# Shaping an antibody against an ATP synthase epsilon chain

An asparagine flanked by two lysines sits in a loop of the Psychromonas ATP synthase epsilon chain. The starting antibody Fv held that loop with its heavy chain, while its light chain lay across the neighboring strands.

The target: MAAQIQLKILLPYATFAEKLDVERIVAETNLGFIGILPNRLDCSAVLTAGIFCYQCKNKAEVFIAVDQGILVKTGFNVLVSVRRAIGQADLSRLHALVKKEFLVVDENEKRLQATMVKLETGFLRQLGNFQHQ

The starting Fv: VH: DVQLQESGPSLVKPSQTLSLTCSVTGDSIADEAWSWIRKFPGNRLEYMGYVEDKETIYYNPSLKSRISITRDTSKNQYYLDLNSVTTEDTATYYCANGSLDYWGQGTLVTVSA VL: DIVLTQSPATLSVTPGNSVSLSCRASQSVFAFLHWYQQKSHESPRLLIKFTNDRESGIPSRFSGSGSGTDFTLSINSVETEDFGMYFCQQDLLGLYTFGGGTKLEIK

The two are predicted to dock like this:
């Protein structure tokens, strides 16, 4: 089998998702977006409220709205620990869920406006140069 | 070994709907994404979209008002419908798997009066 | 929209010589850049995945490099079967686009 990521997404009191056949991950960190492949260097990152994406070979991309947390890659294992997560395949609905559920708490919503522009106008197409208790 | 084969009309009149079928053998289409791509005269490739299941579908924004991709797992087939075609839709149409490493042989569809 | 710009549009080469084909993305695609070959009357053939991961059965004279916005497909010692079209393709977050292609032809 080609090298694949073993992904586990944890909430404080439950496992949100576990996938053993992930080909790639894109996550929003405090330092910008990062792309993760199986055969790349180990890393750790601080996740910000936003979109987390993974894809298994020959499958549709899976989009997950996540709250703040951490991501750790060790070998082929990626462990994601976030405060909240909401899964949705449809990015348009995921925009609404992020705005409604995660960003409303943060009334200083310069981040909200920036996040929405990313999600609507080209965020899915533009990830490289950048990056709510 | 996965094999894909496009079928459908080679000539379609303007304003009609272009309908193509992709027959997949060697693997089940269930639980995977399946793509349509087209190549215009002049060698420009355009990704059209994919279908995975009834709620997991992607359409290229440039086509989203006209395109429908559906599937029938009992026949191991998936389908492309492109509405209101014009001569600018003349292209070779390919079906392919989700990661684009298995392609059908392609079918030329000409749109003319 | 992520635009992939391939250059040159046409590259004439004598078999045995080496060439490099360029693909430039309008914004970073990380390493999510793939290369395809398409010969006349054939379907596209995946050569290289994720920038530099050569597909099974692809000759070692093909190699890829780059990251972010600038990517290169290199063909060391071109053979007569290598002539045809070469496309780059990116699939960052479902935003699947192709470059305009480079035609590799005999000089």
């Amino acid at each position: 089998m080609a090298a694949q990521i073993q992904l586990k997404i944890l909430l404080p009191y439950a496992t949100f998702a576990e996938k053993l056949d992930v080909e790639r991950i894109v996550a929003e960190t405090n330092l910008g977006f990062i792309g993760i492949l199986p055969n790349r260097l180990d890393c750790s990152a601080v996740l910000t409220a936003g979109i987390f994406c993974y894809q298994c070979k020959n499958k549709a991309e899976v989009f997950i709205a996540v709250d703040q947390g951490i991501l750790v890659k060790t070998g082929f294992n990626v462990l994601v620990s976030v405060r909240r997560a909401i899964g949705q395949a449809d990015l348009s609905r995921l925009h609404a869920l992020v705005k409604k559920e995660f960003l409303v708490v943060d009334e200083n919503e310069k981040r909200l406006q920036a996040t929405m522009v990313k999600l609507e106008t080209g965020f899915l197409r533009q990830l490289g140069n950048f990056q709510h208790q | 070994d996965v094999q894909l084969q496009e079928s459908g009309p080679s000539l379609v009149k303007p304003s009609q709907t272009l309908s193509l079928t992709c027959s997949v053998t060697g693997d089940s289409i269930a639980d995977e994404a399946w793509s349509w791509i087209r190549k215009f005269p002049g060698n420009r490739l355009e990704y059209m979209g994919y279908v995975e299941d009834k709620e997991t579908i992607y359409y290229n924004p440039s086509l989203k008002s006209r395109i429908s991709i559906t599937r029938d797992t009992s026949k191991n087939q998936y389908y492309l419908d492109l509405n209101s075609v014009t001569t600018e839709d003349t292209a070779t149409y390919y079906c392919a798997n989700g990661s684009l490493d298995y392609w059908g042989q392609g079918t030329l569809v000409t749109v003319s009066a | 929209d992520i635009v992939l710009t391939q250059s040159p549009a046409t590259l004439s080469v004598t078999p045995g010589n080496s060439v490099s084909l360029s693909c430039r993305a309008s914004q970073s695609v990380f390493a999510f850049l793939h290369w395809y070959q398409q010969k006349s009357h054939e379907s596209p053939r995946l050569l290289i995945k994720f920038t530099n991961d050569r597909e099974s059965g692809i000759p070692s004279r093909f190699s890829g490099s780059g990251s972010g916005t600038d990517f290169t497909l290199s063909i060391n010692s071109v053979e007569t079967e290598d002539f045809g079209m070469y496309f780059c393709q990116q699939d960052l977050l479902g935003l699947y686009t192709f470059g305009g292609g480079t035609k590799l032809e005999i000089k």

Binder residues carry H: (heavy) or L: (light), target residues have no prefix, and numbering is sequential along each chain. Every structure and outcome here was computed, with no assay behind it.

## 1. Light chain 30 and 32

With L:p.Phe30Leu and L:p.Phe32Thr, predicted binding fell sharply. In CDR-L1, L:Phe30 had rested on Phe33, Ile34 and Gly35, and L:Phe32 on Arg24, Val26 and Leu37. No reliable pose emerged, perhaps because the smaller side chains left this largely nonpolar surface uncovered.

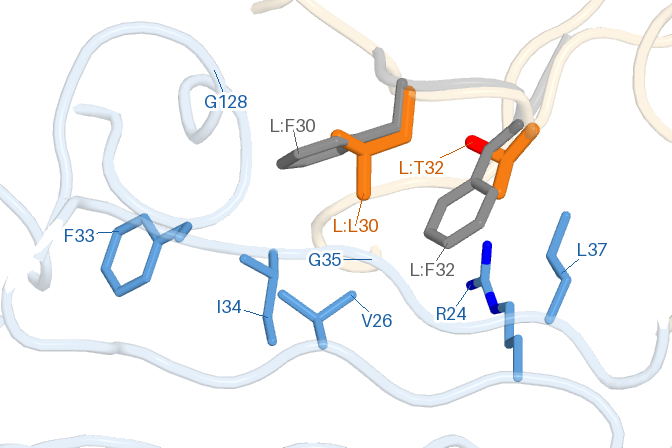
L:p.Phe30Leu and L:p.Phe32Thr overlaid on the parent pose near Val26, Phe33 and Leu37, with old side chains gray, new ones orange and target residues blue. Dashes in these pictures mark polar contacts in a single prediction; the text counts only contacts that most of the models share.

## 2. Heavy chain 52, light chain 30, 92 and 95

Due to H:p.Glu52Gln, L:p.Phe30Leu, L:p.Leu92Tyr and L:p.Leu95Gln, the modelled interaction was severely undermined. H:Glu52 had hydrogen-bonded to the Ala60 backbone, while the two CDR-L3 leucines only grazed the target. The placement became uncertain, leaving the cause unresolved.

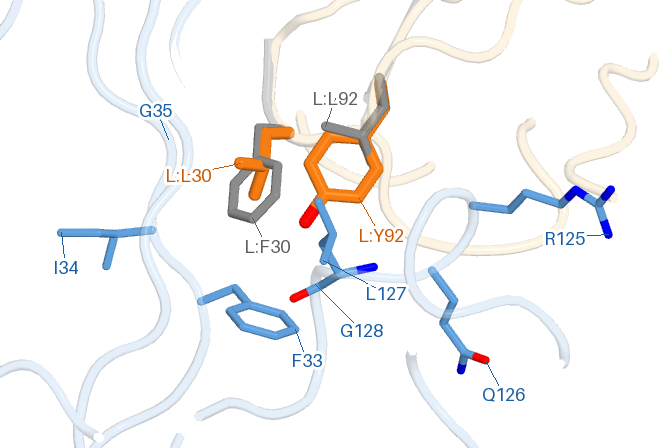
L:p.Phe30Leu and L:p.Leu92Tyr overlaid on the parent pose near Phe33, Ile34 and Leu127.

## 3. Light chain 52, 92, 93 and 95

The variant with L:p.Asn52Val, L:p.Leu92Ala, L:p.Leu93Gly and L:p.Leu95Gln was predicted to gain affinity. Glycine gave up the packing of L:Leu93 on Val26, Cys53 and Leu127, and the other changed positions made little contact. However, the pose shifted, bringing L:Phe50 against Arg24 and L:Asp53 into a salt bridge with Arg40, which may have outweighed the loss. This became the parent sequence.

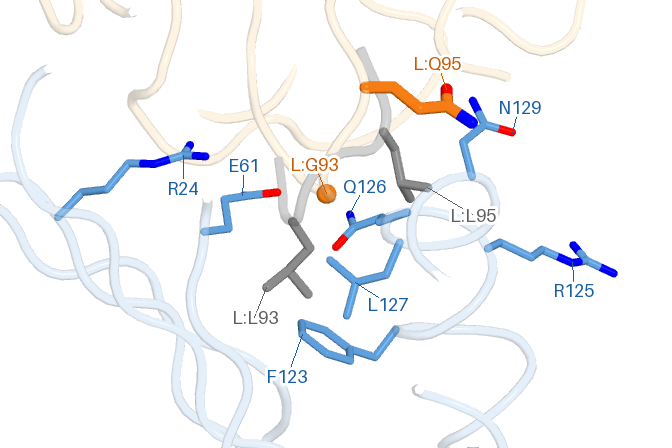
L:p.Leu93Gly and L:p.Leu95Gln near Glu61, Gln126 and Leu127.

## 4. Heavy chain 33 and 99, light chain 32

With H:p.Ala33Tyr, H:p.Ser99Ala and L:p.Phe32Tyr, expected binding dropped steeply. H:Ala33 and H:Ser99 had both hydrogen-bonded to Asn58, and L:Phe32 had covered Val26 and Leu37. No dependable pose remained. Losing the serine hydroxyl or crowding either patch could have been responsible.

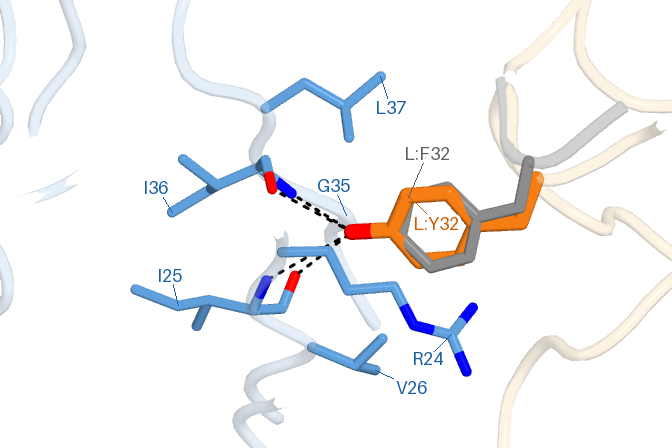
L:p.Phe32Tyr near Arg24, Val26 and Leu37.

## 5. Heavy chain 58 and 99, light chain 50 and 93

H:p.Tyr58Ala, H:p.Ser99Gln, L:p.Phe50Leu and L:p.Gly93Tyr greatly weakened the computed interaction. H:Tyr58 and L:Gly93 had been peripheral, but H:Ser99 had fitted against Lys57 and Asn58, and L:Phe50 against Glu23, Arg24 and Leu37. The model could not settle on a pose; plausibly glutamine was too long, or leucine a poor substitute for the ring.

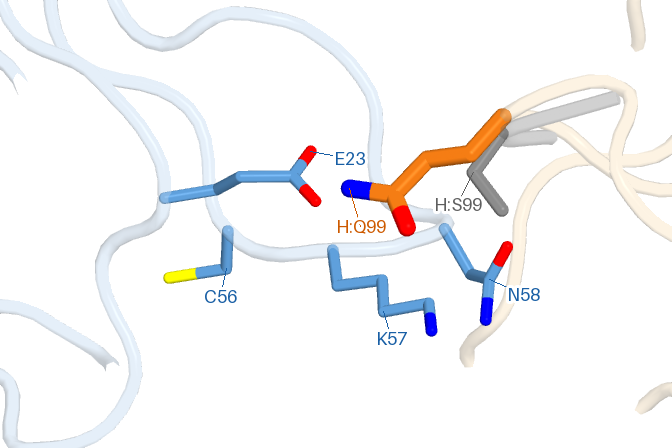
H:p.Ser99Gln overlaid on the parent pose near Lys57 and Asn58.

## 6. Heavy chain 52 and 97, light chain 96

The H:p.Glu52Arg, H:p.Asn97Leu and L:p.Tyr96Gln variant was predicted to lose much of its affinity. Leucine could not replace the side-chain hydrogen bond from H:Asn97 to Asn58, and arginine brought positive charge toward a lysine-rich loop. L:Tyr96 had only brushed Gln55. Without a trustworthy pose, these remained suspicions.

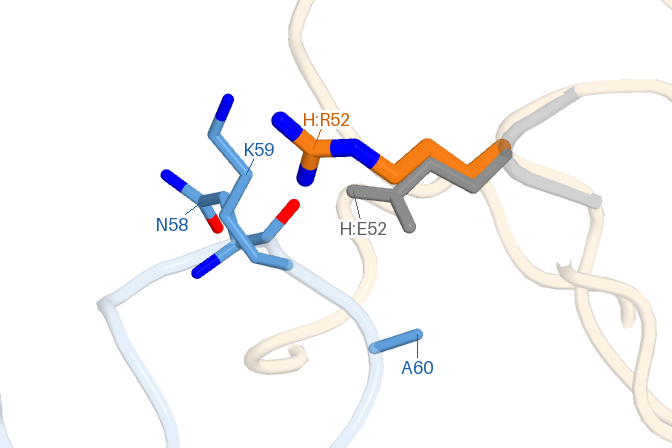
H:p.Glu52Arg overlaid on the parent pose near Asn58, Lys59 and Ala60.

## 7. Heavy chain 59 and 97, light chain 96

With H:p.Tyr59Phe, H:p.Asn97Leu and L:p.Tyr96Val, predicted binding went far down. Both tyrosines had made only glancing contact, so the lost bond to Asn58 seemed the likeliest reason no clear pose formed. Still, L:Tyr96 had changed in both designs carrying H:Leu97.

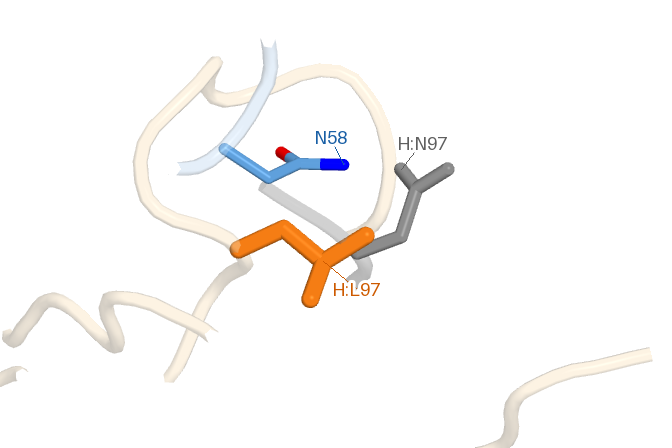
H:p.Asn97Leu beside Asn58.

## 8. Heavy chain 97 and 98, light chain 91 and 93

Due to H:p.Asn97His, H:p.Gly98Leu, L:p.Asp91Arg and L:p.Gly93Val, the modelled interaction was badly eroded. L:Asp91 had formed a salt bridge with Arg24, which arginine would be expected to repel. The CDR-H3 changes also added bulk beside Asn58. No convincing pose was available to separate these possibilities.

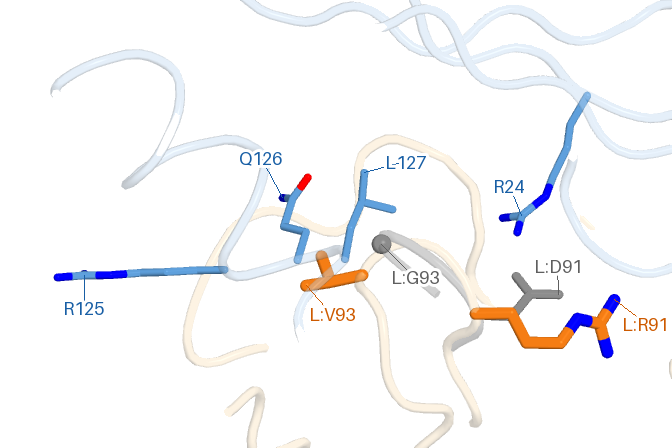
L:p.Asp91Arg and L:p.Gly93Val overlaid on the parent pose near Arg24 and Gln126.

## 9. Light chain 91 and 92

The L:p.Asp91His and L:p.Ala92Leu variant was expected to bind more tightly. Histidine, which can both donate and accept hydrogen bonds, traded the Arg24 salt bridge for bonds to Arg24 and Glu61. L:Leu92 reached Leu127, which alanine had not. As the pose shifted, L:Gln27 met Gly128 and L:Gln95 met Leu124, although L:Lys49 lost a salt bridge with Glu23. Both changes entered the parent sequence.

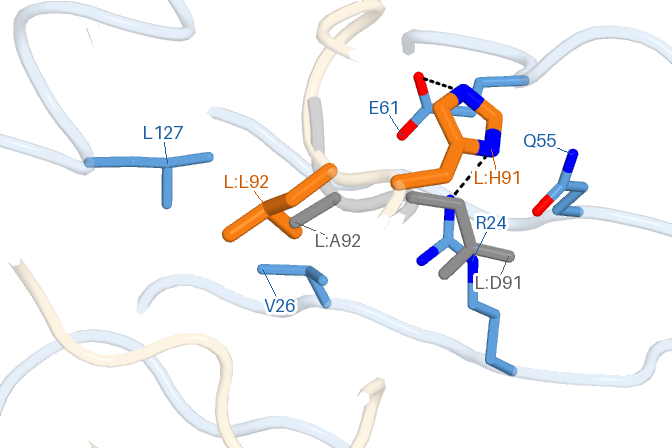
L:p.Asp91His and L:p.Ala92Leu near Arg24, Glu61 and Leu127.

## 10. Heavy chain 32 and 99, light chain 30

With H:p.Glu32Leu, H:p.Ser99Thr and L:p.Phe30Val, computed binding went down. H:Leu32 kept the Asn58 contact and added Lys59, but H:Thr99 merely leaned on Lys57, losing serine's hydrogen bonds to Lys57 and Asn58. In the shifted pose, L:Val30 only skimmed the Phe33 strand and L:Leu92 left Leu127. The lost hydrogen bonds probably contributed.

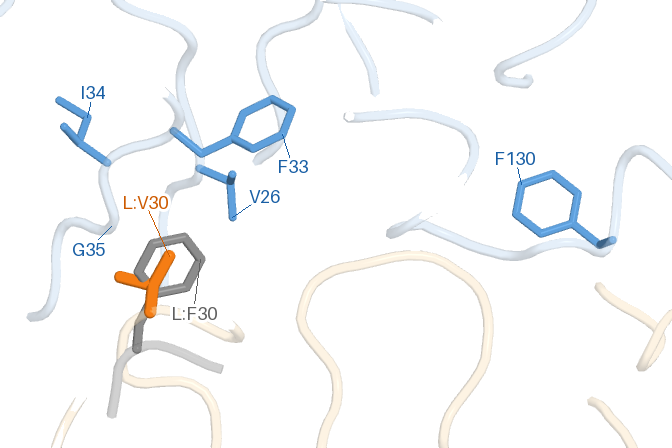
L:p.Phe30Val near Phe33, Ile34 and Gly35.

## 11. Light chain 50, 92, 94 and 96

L:p.Phe50Val, L:p.Leu92Asp, L:p.Gly94Lys and L:p.Tyr96Arg heavily undermined the predicted interaction. They removed the ring on Leu37 and the leucine on Leu127, and replaced a glycine whose backbone bonded to Glu61. Lost packing and added charge may both explain why no credible pose appeared.

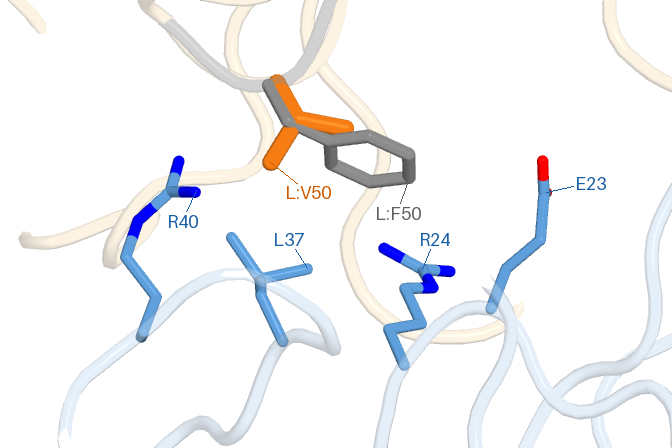
L:p.Phe50Val overlaid on the parent pose near Glu23, Arg24 and Leu37.

## 12. Light chain 30, 53 and 93

The L:p.Phe30Leu, L:p.Asp53Asn and L:p.Gly93Asn variant was modelled to lose substantial affinity. L:Phe30 had packed on Val26 and the Phe33 strand, L:Gly93 had bonded to Glu61 through its backbone, and L:Asp53 had scarcely reached Arg40. As with the earlier L:Leu30 designs, the pose was unresolved, though that change was never tested alone.

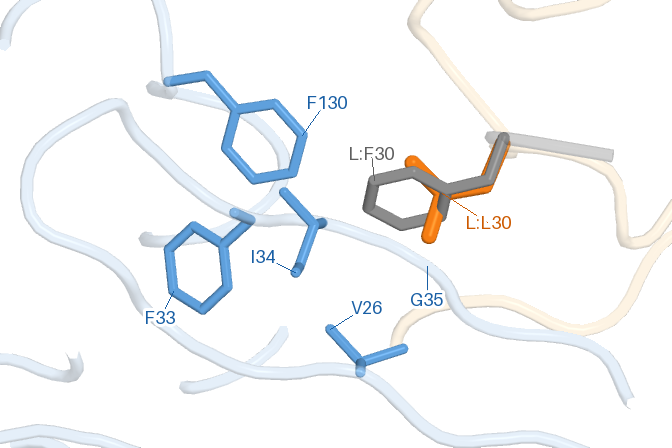
L:p.Phe30Leu overlaid on the parent pose near Val26, Phe33 and Ile34.

## 13. Heavy chain 33, light chain 32, 50 and 92

With H:p.Ala33Met, L:p.Phe32Leu, L:p.Phe50Trp and L:p.Leu92Gln, expected binding declined markedly. H:Met33 kept its backbone bond to Asn58 and packed more widely. But L:Leu32 lost Val26 and Leu37, L:Trp50 lost Arg24, and L:Gln92 left Leu127. The pose shifted, and thinner light-chain packing apparently outweighed a new bond from L:Tyr96 to Gln55.

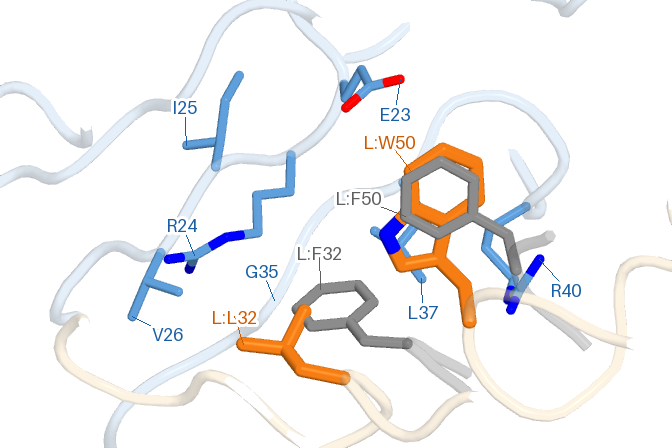
L:p.Phe50Trp and L:p.Phe32Leu near Arg24, Val26 and Leu37.

## 14. Heavy chain 52, light chain 30 and 93

Due to H:p.Glu52Gln, L:p.Phe30Val and L:p.Gly93Leu, the predicted interaction was reinforced. H:Gln52 kept the bond to Ala60, and L:Val30 still packed on Phe33 and Ile34. L:Leu93 gave up glycine's backbone bond to Glu61 but nestled against Val26, Phe33, Cys53 and Phe63, possibly helped by the smaller residue at L:30. In the shifted pose, L:Leu92 moved from Leu127 to Val26 and L:Lys49 regained Glu23. All three changes were kept.

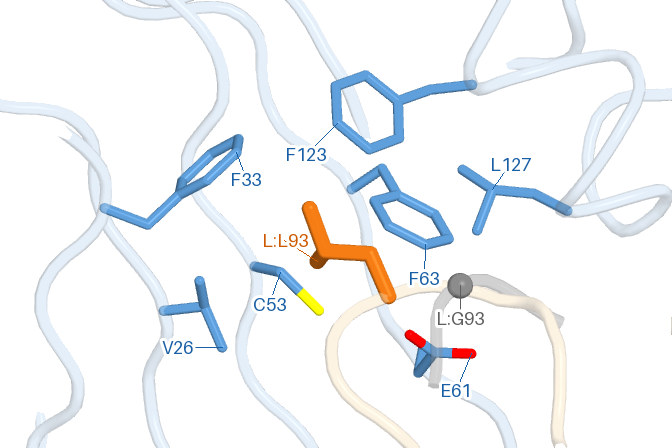
L:p.Gly93Leu near Val26, Phe33, Cys53 and Phe63.

## What this target wants

Design 14 was the best, with a confidently modelled interface and far better predicted binding than the start. It carried H:p.Glu52Gln, L:p.Phe30Val, L:p.Asn52Val, L:p.Asp91His and L:p.Leu95Gln, with L:92 and L:93 back at leucine.

The final Fv: VH: DVQLQESGPSLVKPSQTLSLTCSVTGDSIADEAWSWIRKFPGNRLEYMGYVQDKETIYYNPSLKSRISITRDTSKNQYYLDLNSVTTEDTATYYCANGSLDYWGQGTLVTVSA VL: DIVLTQSPATLSVTPGNSVSLSCRASQSVVAFLHWYQQKSHESPRLLIKFTVDRESGIPSRFSGSGSGTDFTLSINSVETEDFGMYFCQQHLLGQYTFGGGTKLEIK

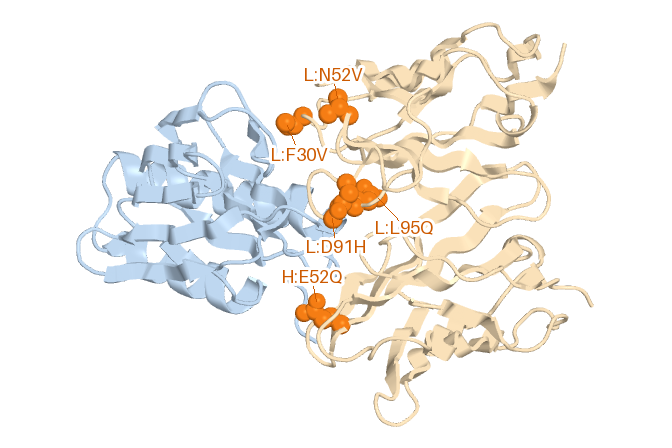
The final complex, with the target pale blue, the binder pale orange and side chains that differ from the start as orange spheres.

The predictions favored compact polar partners for Asn58, namely H:Asn97 and H:Ser99, supported by the backbone of H:Ala33, with H:Asp101 pairing with Lys57. On the strands, they favored phenylalanine at L:32 and L:50 over Arg24 and Leu37, histidine at L:91 between Arg24 and Glu61, and leucine at L:92 and L:93 on the nonpolar patch around Val26. Valine at L:30 suited the design that also had L:Leu93.

They argued against replacing the Asn58 partners or those two phenylalanines, and against leucine at L:30 or arginine facing Arg24 or Lys59. Since changes always came in groups, these are patterns rather than isolated effects.